Side-chain swaps in a minibinder against a PaaI family thioesterase

The target was a PaaI family thioesterase from Bacteroidota.

Target sequence: MIYKNSTIDNLHAINKGTMMETLGIEYLELRDGYVYARMLVKKELSQPFGFMHGGAGVAMAESVGGVGSAFIVGLDHNEIRGQQMSVNYLKVAKVDTYVYAKAEIIHRGGRTHVWNIDLRNEDDQLVLTCRLTNFIISRP

Starting binder sequence: SPEKERRRAELEARSEDLLRRIDAVRAQIRASSDEERRKALRKELHSLVAQVYNIIREFMRLN

Computed backbone of the complex, before any changes:
């Protein structure tokens, strides 16, 4: 029996009308310091040779890391802004296949979070690995 | 438990209302050409999104 996950549904609803909806990011699991998601590599996300554009993978990684930080600190008195991202592109992901993002927090500072985010294709090959630093900006 | 189930239903109703308000505010932002009004609407939007995140965090505590 498939259980409706209100947490996941709310994440998707917030993304309505945004780039994250256009990319088709589907959140699968959200826990403290952990985000798991997938994205279908639609033709619109491809580069000329029929593989996922590397920038689409980066946009996915930044999005899941942002959600992870927002969940940890809340948005009442905080904004989350990406400060820096480094990315290594390792393997391809084919059009009409899924990529899976696993984000795991590795540093919880009062002003910064650092996330490791790995994207894997359907063959479980590492497509890209990413280190994301988010600023945690106070809002009085 | 019956208490957790009641609270979950309350949170679902609150989130549905907040999401409708978010949609309405987003539509108002798209329709407005007045920069001061757009700034006020974006501030309201941020508050609504923050409230949905609070509901999300509370859902996780109920599991």
């Amino acid at each position: 029996m498939i259980y409706k996950n209100s947490t996941i549904d709310n994440l998707h609803a917030i993304n309505k009308g945004t780039m994250m909806e256009t990319l088709g990011i589907e959140y699968l699991e959200l826990r403290d310091g952990y985000v798991y998601a997938r994205m279908l590599v639609k033709k619109e996300l491809s580069q000329p040779f029929g593989f996922m554009h590397g920038g689409a993978g980066v946009a996915m990684a930044e999005s899941v890391g942002g959600v992870g930080s927002a969940f940890i600190v809340g948005l009442d008195h905080n904004e989350i802004r990406g400060q820096q991202m480094s990315v290594n592109y390792l393997k391809v992901a084919k059009v009409d296949t899924y990529v899976y993002a696993k984000a795991e927090i590795i540093h919880r500072g009062g002003r910064t979070h650092v996330w490791n985010i790995d994207l894997r294709n359907e063959d479980d090959q590492l497509v890209l690995t990413c280190r994301l630093t988010n600023f945690i900006i106070s809002r009085p | 438990s019956p208490e957790k189930e009641r609270r979950r239903a309350e949170l679902e109703a609150r989130s549905e209302d907040l999401l409708r308000r978010i949609d309405a505010v987003r539509a108002q932002i798209r329709a407005s050409s007045d920069e001061e009004r757009r700034k006020a609407l974006r501030k309201e939007l941020h508050s609504l999104v923050a409230q949905v995140y609070n509901i999300i965090r509370e859902f996780m505590r109920l599991n």

All structures and outcomes described here were predicted by computation, and none was measured.

The first trial swapped Ala50 to Arg and Met60 to Trp, both on the binder's second helix. Ala50 had rested against target Leu75, and Met60 against target Thr7 and Phe71. The variant ranked lower than the starting binder, which remained the working design. No reliable binding pose emerged. Either larger side chain may have crowded the interface, but their effects could not be separated.

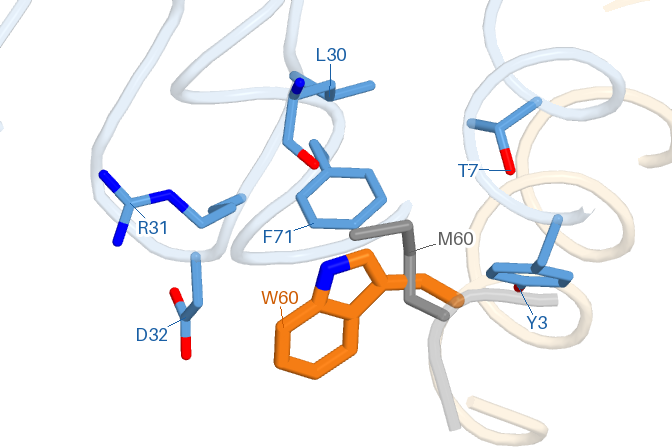
Met60 to Trp, with the old side chain in gray, the new one in orange and target residues, including Thr7 and Phe71, in blue. Dashes in these pictures mark polar contacts in a single prediction; some don't hold up in repeat predictions, and the text doesn't count them.

Trial 2 swapped His46 to Gln and Asn54 to Ser on the same helix. His46 had hydrogen-bonded to the target's Leu75 backbone and to its Arg139, against which it also lay, while Asn54 had bonded to target Asp76. The ranking was about level, and the swaps were not kept. Gln46 only grazed target Arg139, as Ser54 did target Asp76, suggesting that the original hydrogen bonds added little net benefit.

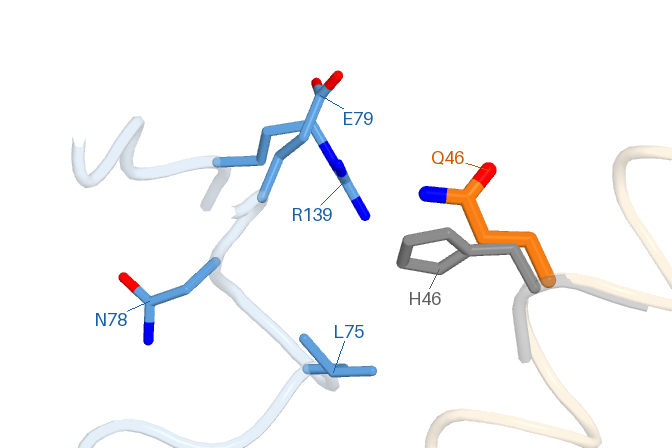
His46 to Gln, beside target Leu75, Asn78 and Arg139.

Trial 3 made a single swap, Met60 to Val, at the position touching target Thr7 and Phe71. It ranked higher and became the working design. Val60 touched the same residues, although binder Tyr53 lost contact with target Leu11 and binder Ile56 with target Thr7. The contacts did not explain the gain; possibly the compact valine filled the site with less flexibility to give up.

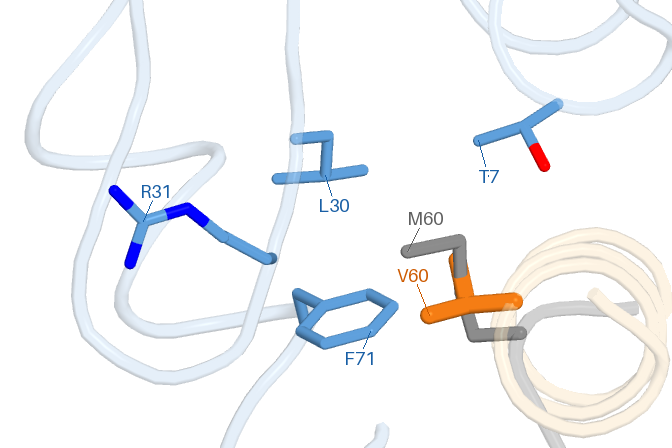
Met60 to Val, near target Thr7, Leu30, Arg31 and Phe71.

Trial 4 combined Ser15 to Ala on the first helix with Arg57 to Met on the second. Ser15 had hydrogen-bonded to target Asn10. Arg57 had bonded to the backbone of target Phe71 and Ile72 while lying against Phe71 and Gly74. This pair ranked far lower. Met57 preserved the packing but not the hydrogen bonds, Ala15 scarcely reached target Asn10, and a salt bridge from binder Asp23 to target Lys16 disappeared. Lost polar contacts were the likely cause, though neither swap could be singled out.

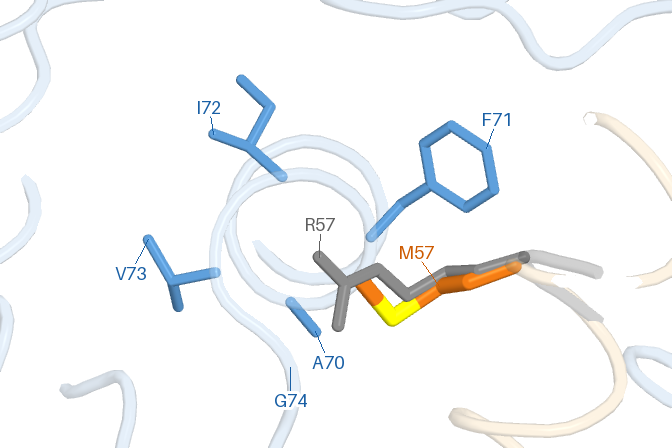
Arg57 to Met, alongside target Ala70 through Gly74.

In trial 5, the swaps were Ala50 to Val and Ile56 to Val. Ala50 had touched target Leu75, and Ile56, also on the second helix, had sat against target Asn10, Leu11 and Phe71. The result ranked far lower than the working design. The binder could not be placed with confidence, leaving no contacts to interpret. Added bulk at position 50, reduced packing at 56 or valine's modest helix preference might have contributed.

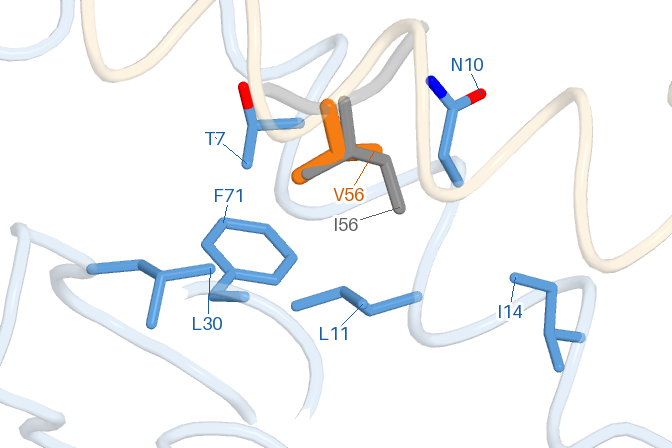
Ile56 to Val, among target residues including Asn10, Leu11 and Phe71.

Trial 6 swapped Ile56 to Met and, a helical turn away, Phe59 to Gln. Ile56 had contacted target Asn10, Leu11 and Phe71, while Phe59 had covered target Ser6 and Thr7. The variant ranked far higher, and both swaps joined Val60 in the working design. Gln59 still lay against target Ser6 and Thr7 but now hydrogen-bonded to them and to Asn10. Met56 touched target Thr7, Asn10 and Leu11. Elsewhere, binder Leu19 gained contact with target Asn10, and binder Glu12 lost its bond to target Ser6. An amide plausibly suited this polar patch better than a phenyl ring, although the flexible methionine may have shared the credit.

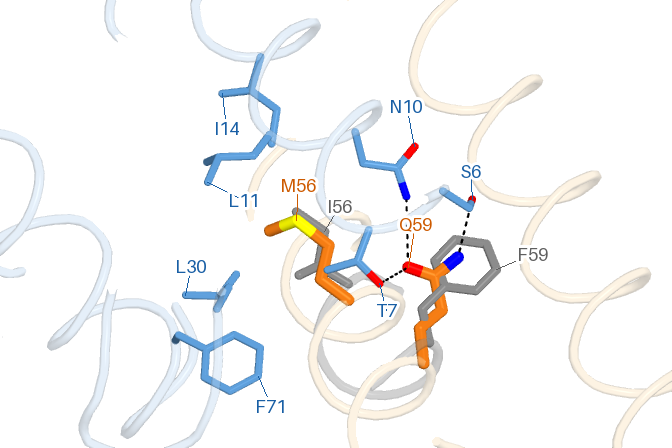
Ile56 to Met and Phe59 to Gln, with target Ser6, Thr7, Asn10 and Leu11.

Trial 7 swapped Leu19 to Ile on the first helix, where the leucine had met target Asn10 and Ala13. The ranking was essentially unchanged, so Leu19 stayed. Ile19 touched only target Ala13, which implied that this position's contact with target Asn10 mattered little.

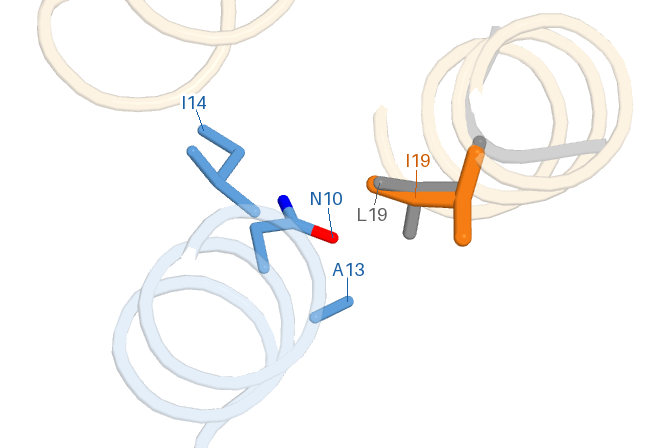
Leu19 to Ile, next to target Asn10, Ala13 and Ile14.

Trial 8 changed neighbors on the first helix, Ser15 to Tyr and Glu16 to Lys. Ser15 had hydrogen-bonded to target Asn10, and Glu16 had formed a salt bridge with target Lys4. The design ranked far lower. Tyr15 lay against target Asp9 and Asn10 without the hydrogen bond, and the new lysine found no stable partner. Binder Leu19 and Val49 lost contact with target Asn10 and Ile14, respectively, while binder Met56 gained contact with target Phe71. The bulky ring, the reversed charge or both may have unsettled the fit.

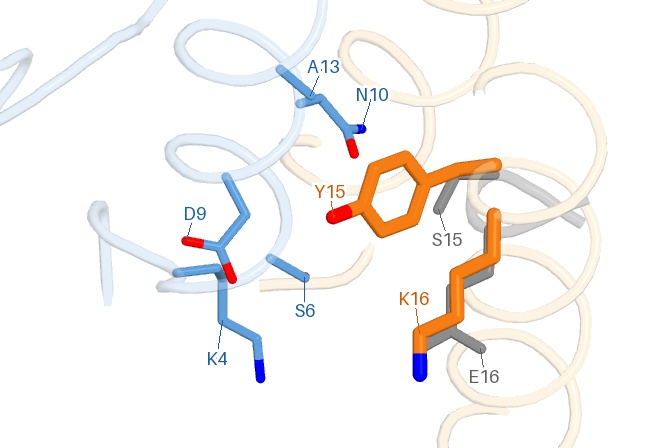
Ser15 to Tyr and Glu16 to Lys, with target Lys4, Asp9 and Asn10.

Trial 9 paired Ser15 to Gly with Gln59 to Met. Both original residues had hydrogen-bonded to target Asn10, and Gln59 also to target Ser6 and Thr7. The pair ranked lower. Gly15 made no lasting contact, and Met59 merely brushed target Ser6 and Thr7. This was consistent with a patch that favors hydrogen-bonding partners, though glycine may also have loosened the first helix.

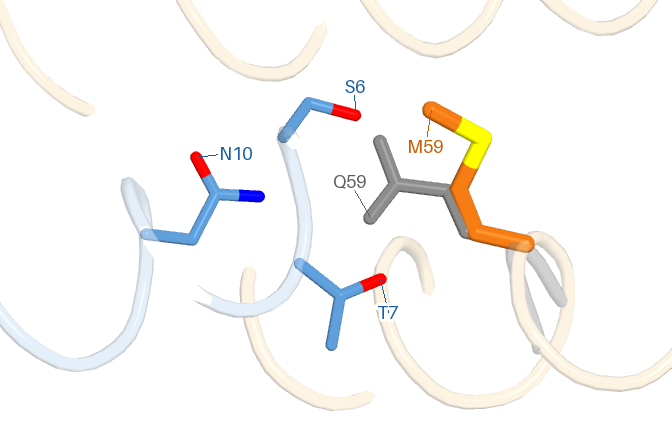
Gln59 to Met, beside target Ser6, Thr7 and Asn10.

Trial 10 swapped Glu16 to Ser and Val52 to Ala. Glu16 had paired with target Lys4, and Val52, on the second helix, had leaned on target Asn10 and Ile14. This variant ranked lower than the working design. Ser16 had no steady contact with the target, and Ala52 retained only target Ile14. The missing salt bridge or the thinner packing could each have accounted for the drop.

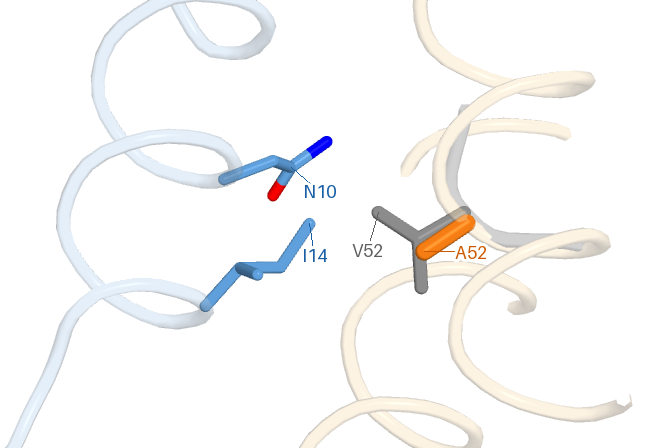
Val52 to Ala, near target Asn10 and Ile14.

The swaps in trial 11 were Asn54 to Pro and Arg57 to Leu. Asn54 had hydrogen-bonded to target Asp76, and Arg57 to the backbone of target Phe71 and Ile72. Together they ranked far lower, and the prediction gave no dependable pose. Proline probably disturbed the second helix, and a leucine side chain cannot donate the hydrogen bonds that arginine had supplied.

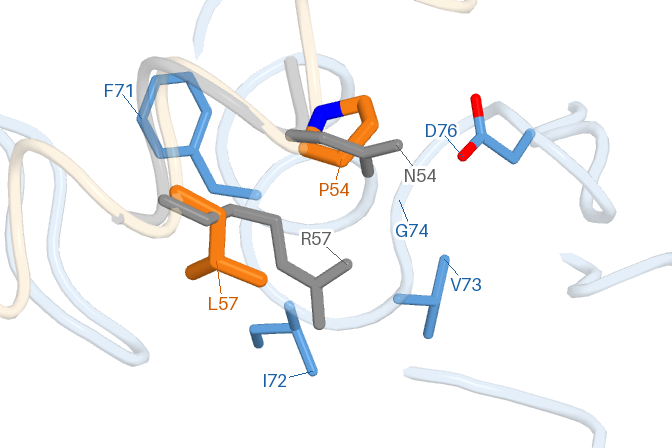
Asn54 to Pro and Arg57 to Leu, with target Phe71, Ile72 and Asp76.

Trial 12 swapped Val49 to Arg and Gln59 to Glu on the second helix. Val49 had rested on target Ile14, and Gln59 had bonded to target Ser6, Thr7 and Asn10. The variant ranked far lower. Arg49 hardly touched target Ile14. Glu59 bonded to target Ser6 and Thr7, including the latter's backbone, but not to Asn10. Arginine was probably a poor partner for the nonpolar isoleucine, and glutamate, lacking glutamine's side-chain donor, may have added to the loss.

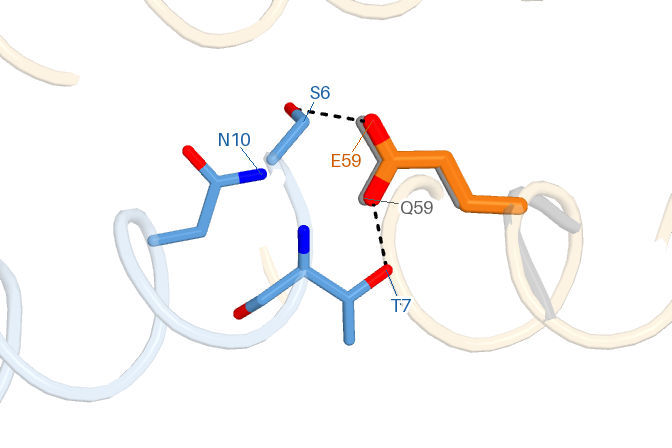
Gln59 to Glu, beside target Ser6, Thr7 and Asn10.

Trial 13 combined Tyr53 to Ile with Arg57 to Phe. Tyr53, on the second helix, had nestled among target Ile14, Ala70, Phe71 and Leu75, while Arg57 had bonded to the nearby target backbone. The combination ranked far lower, with no trustworthy placement of the binder. Isoleucine may have been too short to span the hydrophobic patch, and phenylalanine could not replace arginine's hydrogen bonds.

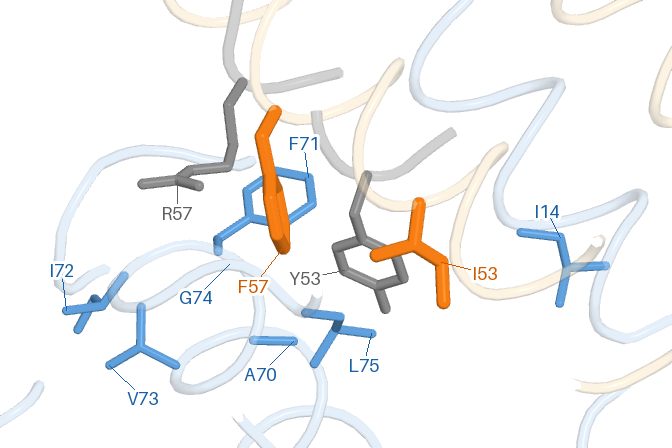
Tyr53 to Ile and Arg57 to Phe, with target Ile14 and Ala70 through Leu75.

In trial 14, Arg26 to Gln accompanied Gln59 to Glu. Arg26 had reached from the first helix to hydrogen-bond with the backbone of target Ile14 and Lys16, and Gln59 had engaged target Ser6, Thr7 and Asn10. The design ranked lower. Gln26 held no steady contact, perhaps because it was too short, and Glu59 again lacked the bond to target Asn10. Either loss might have lowered the ranking.

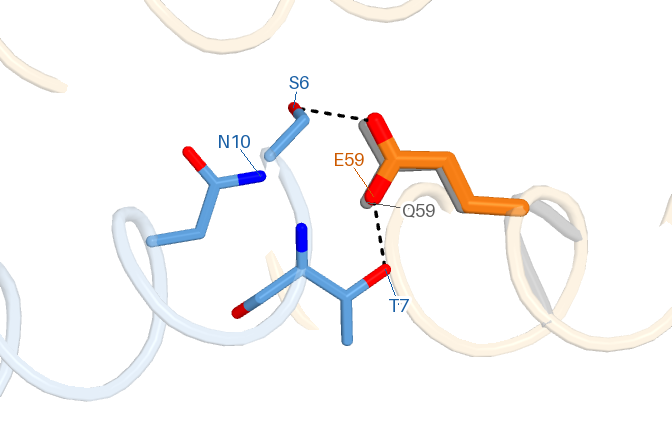
Gln59 to Glu, shown with target Ser6, Thr7 and Asn10.

Trial 15 swapped Glu16 to Asn and Ala50 to Arg. Glu16 had formed the salt bridge with target Lys4, and Ala50 had sat against target Leu75 and Asp76. The result ranked far lower. Asn16 found no stable partner, while Arg50 touched target Leu75 but brought its positive charge close to target Arg139. Binder His46 lost its bond to the target's Leu75 backbone and binder Val49 left target Ile14, although binder Val60 regained target Thr7. Repulsion, crowding and the missing salt bridge were all plausible contributors.

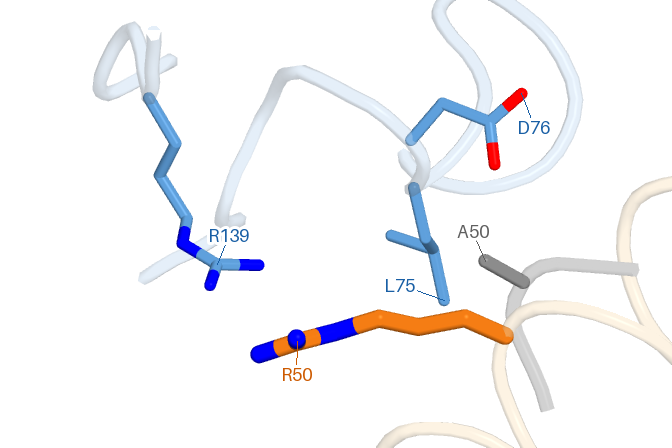
Ala50 to Arg, near target Leu75, Asp76 and Arg139.

Trial 16 swapped Leu19 to Phe and Arg26 to Phe. Leu19 had touched target Asn10 and Ala13, and Arg26 had bonded to the backbone of target Ile14 and Lys16. This variant ranked far lower. The binder shifted, placing Phe19 against target Glu29 and Tyr36, and Phe26 against target Tyr100 and Asp124. Binder Ser15, Val49 and Ala50 lost their respective contacts with target Asn10, Ile14 and Asp76. One or both rings probably fitted the original site poorly.

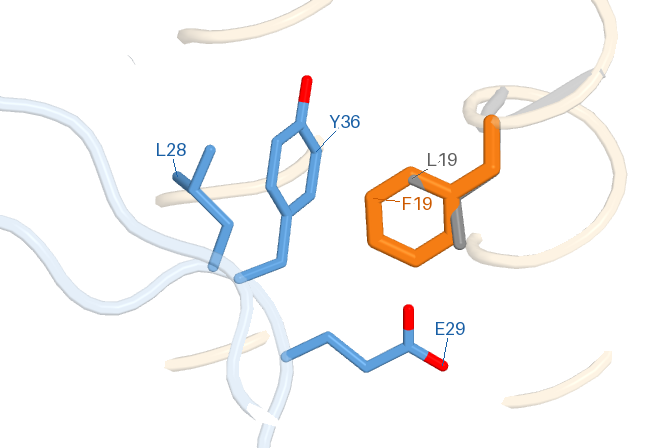
Leu19 to Phe, with the old binder laid onto the new pose, near target Leu28, Glu29 and Tyr36.

The best design overall came from trial 6 and carried Ile56 to Met, Phe59 to Gln and Met60 to Val. It ranked far higher than the starting binder, and its interface was predicted with confidence.

Final binder sequence: SPEKERRRAELEARSEDLLRRIDAVRAQIRASSDEERRKALRKELHSLVAQVYNIMREQVRLN

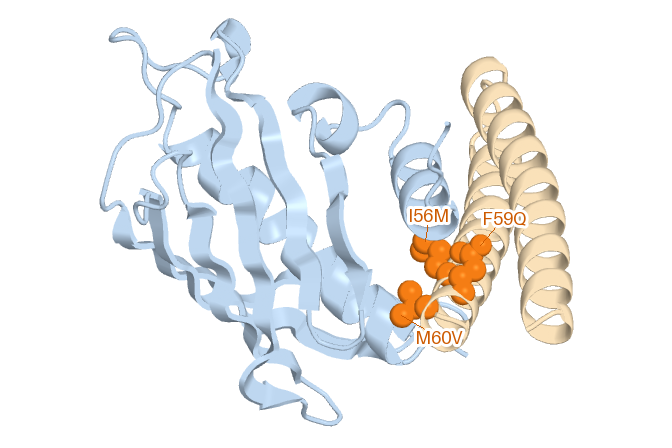
The whole final complex, with the target in pale blue, the binder in pale orange and the side chains that differ from the start as orange spheres.

The predictions favored a binder with a hydrophobic center flanked by polar contacts, though most swaps came in pairs and individual roles remain inferences. On the second helix, the center consisted of aromatic Tyr53 against target Ile14, Ala70, Phe71 and Leu75, nonpolar Val49 and Val52 against target Ile14, and flexible Met56 against target Thr7, Asn10 and Leu11. Compact Val60 suited the site by target Phe71, and small Ala50 the site by target Leu75. Around this center, the predictions favored a neutral amide at binder position 59 for target Ser6, Thr7 and Asn10, a small hydroxyl at 15 for target Asn10, an acid at 16 for target Lys4, and arginines at 26 and 57 to hydrogen-bond with the target backbone.

Binder positions 46 and 54 tolerated other polar residues, and 19 tolerated isoleucine. The predictions disfavored designs that replaced either of those arginines, enlarged Ala50, trimmed or charged the hydrophobic center, or gave up polar contacts at 15, 16 or 59. They also weighed against positive charge near target Arg139, proline within the second helix and added aromatic rings on the contact face of the first.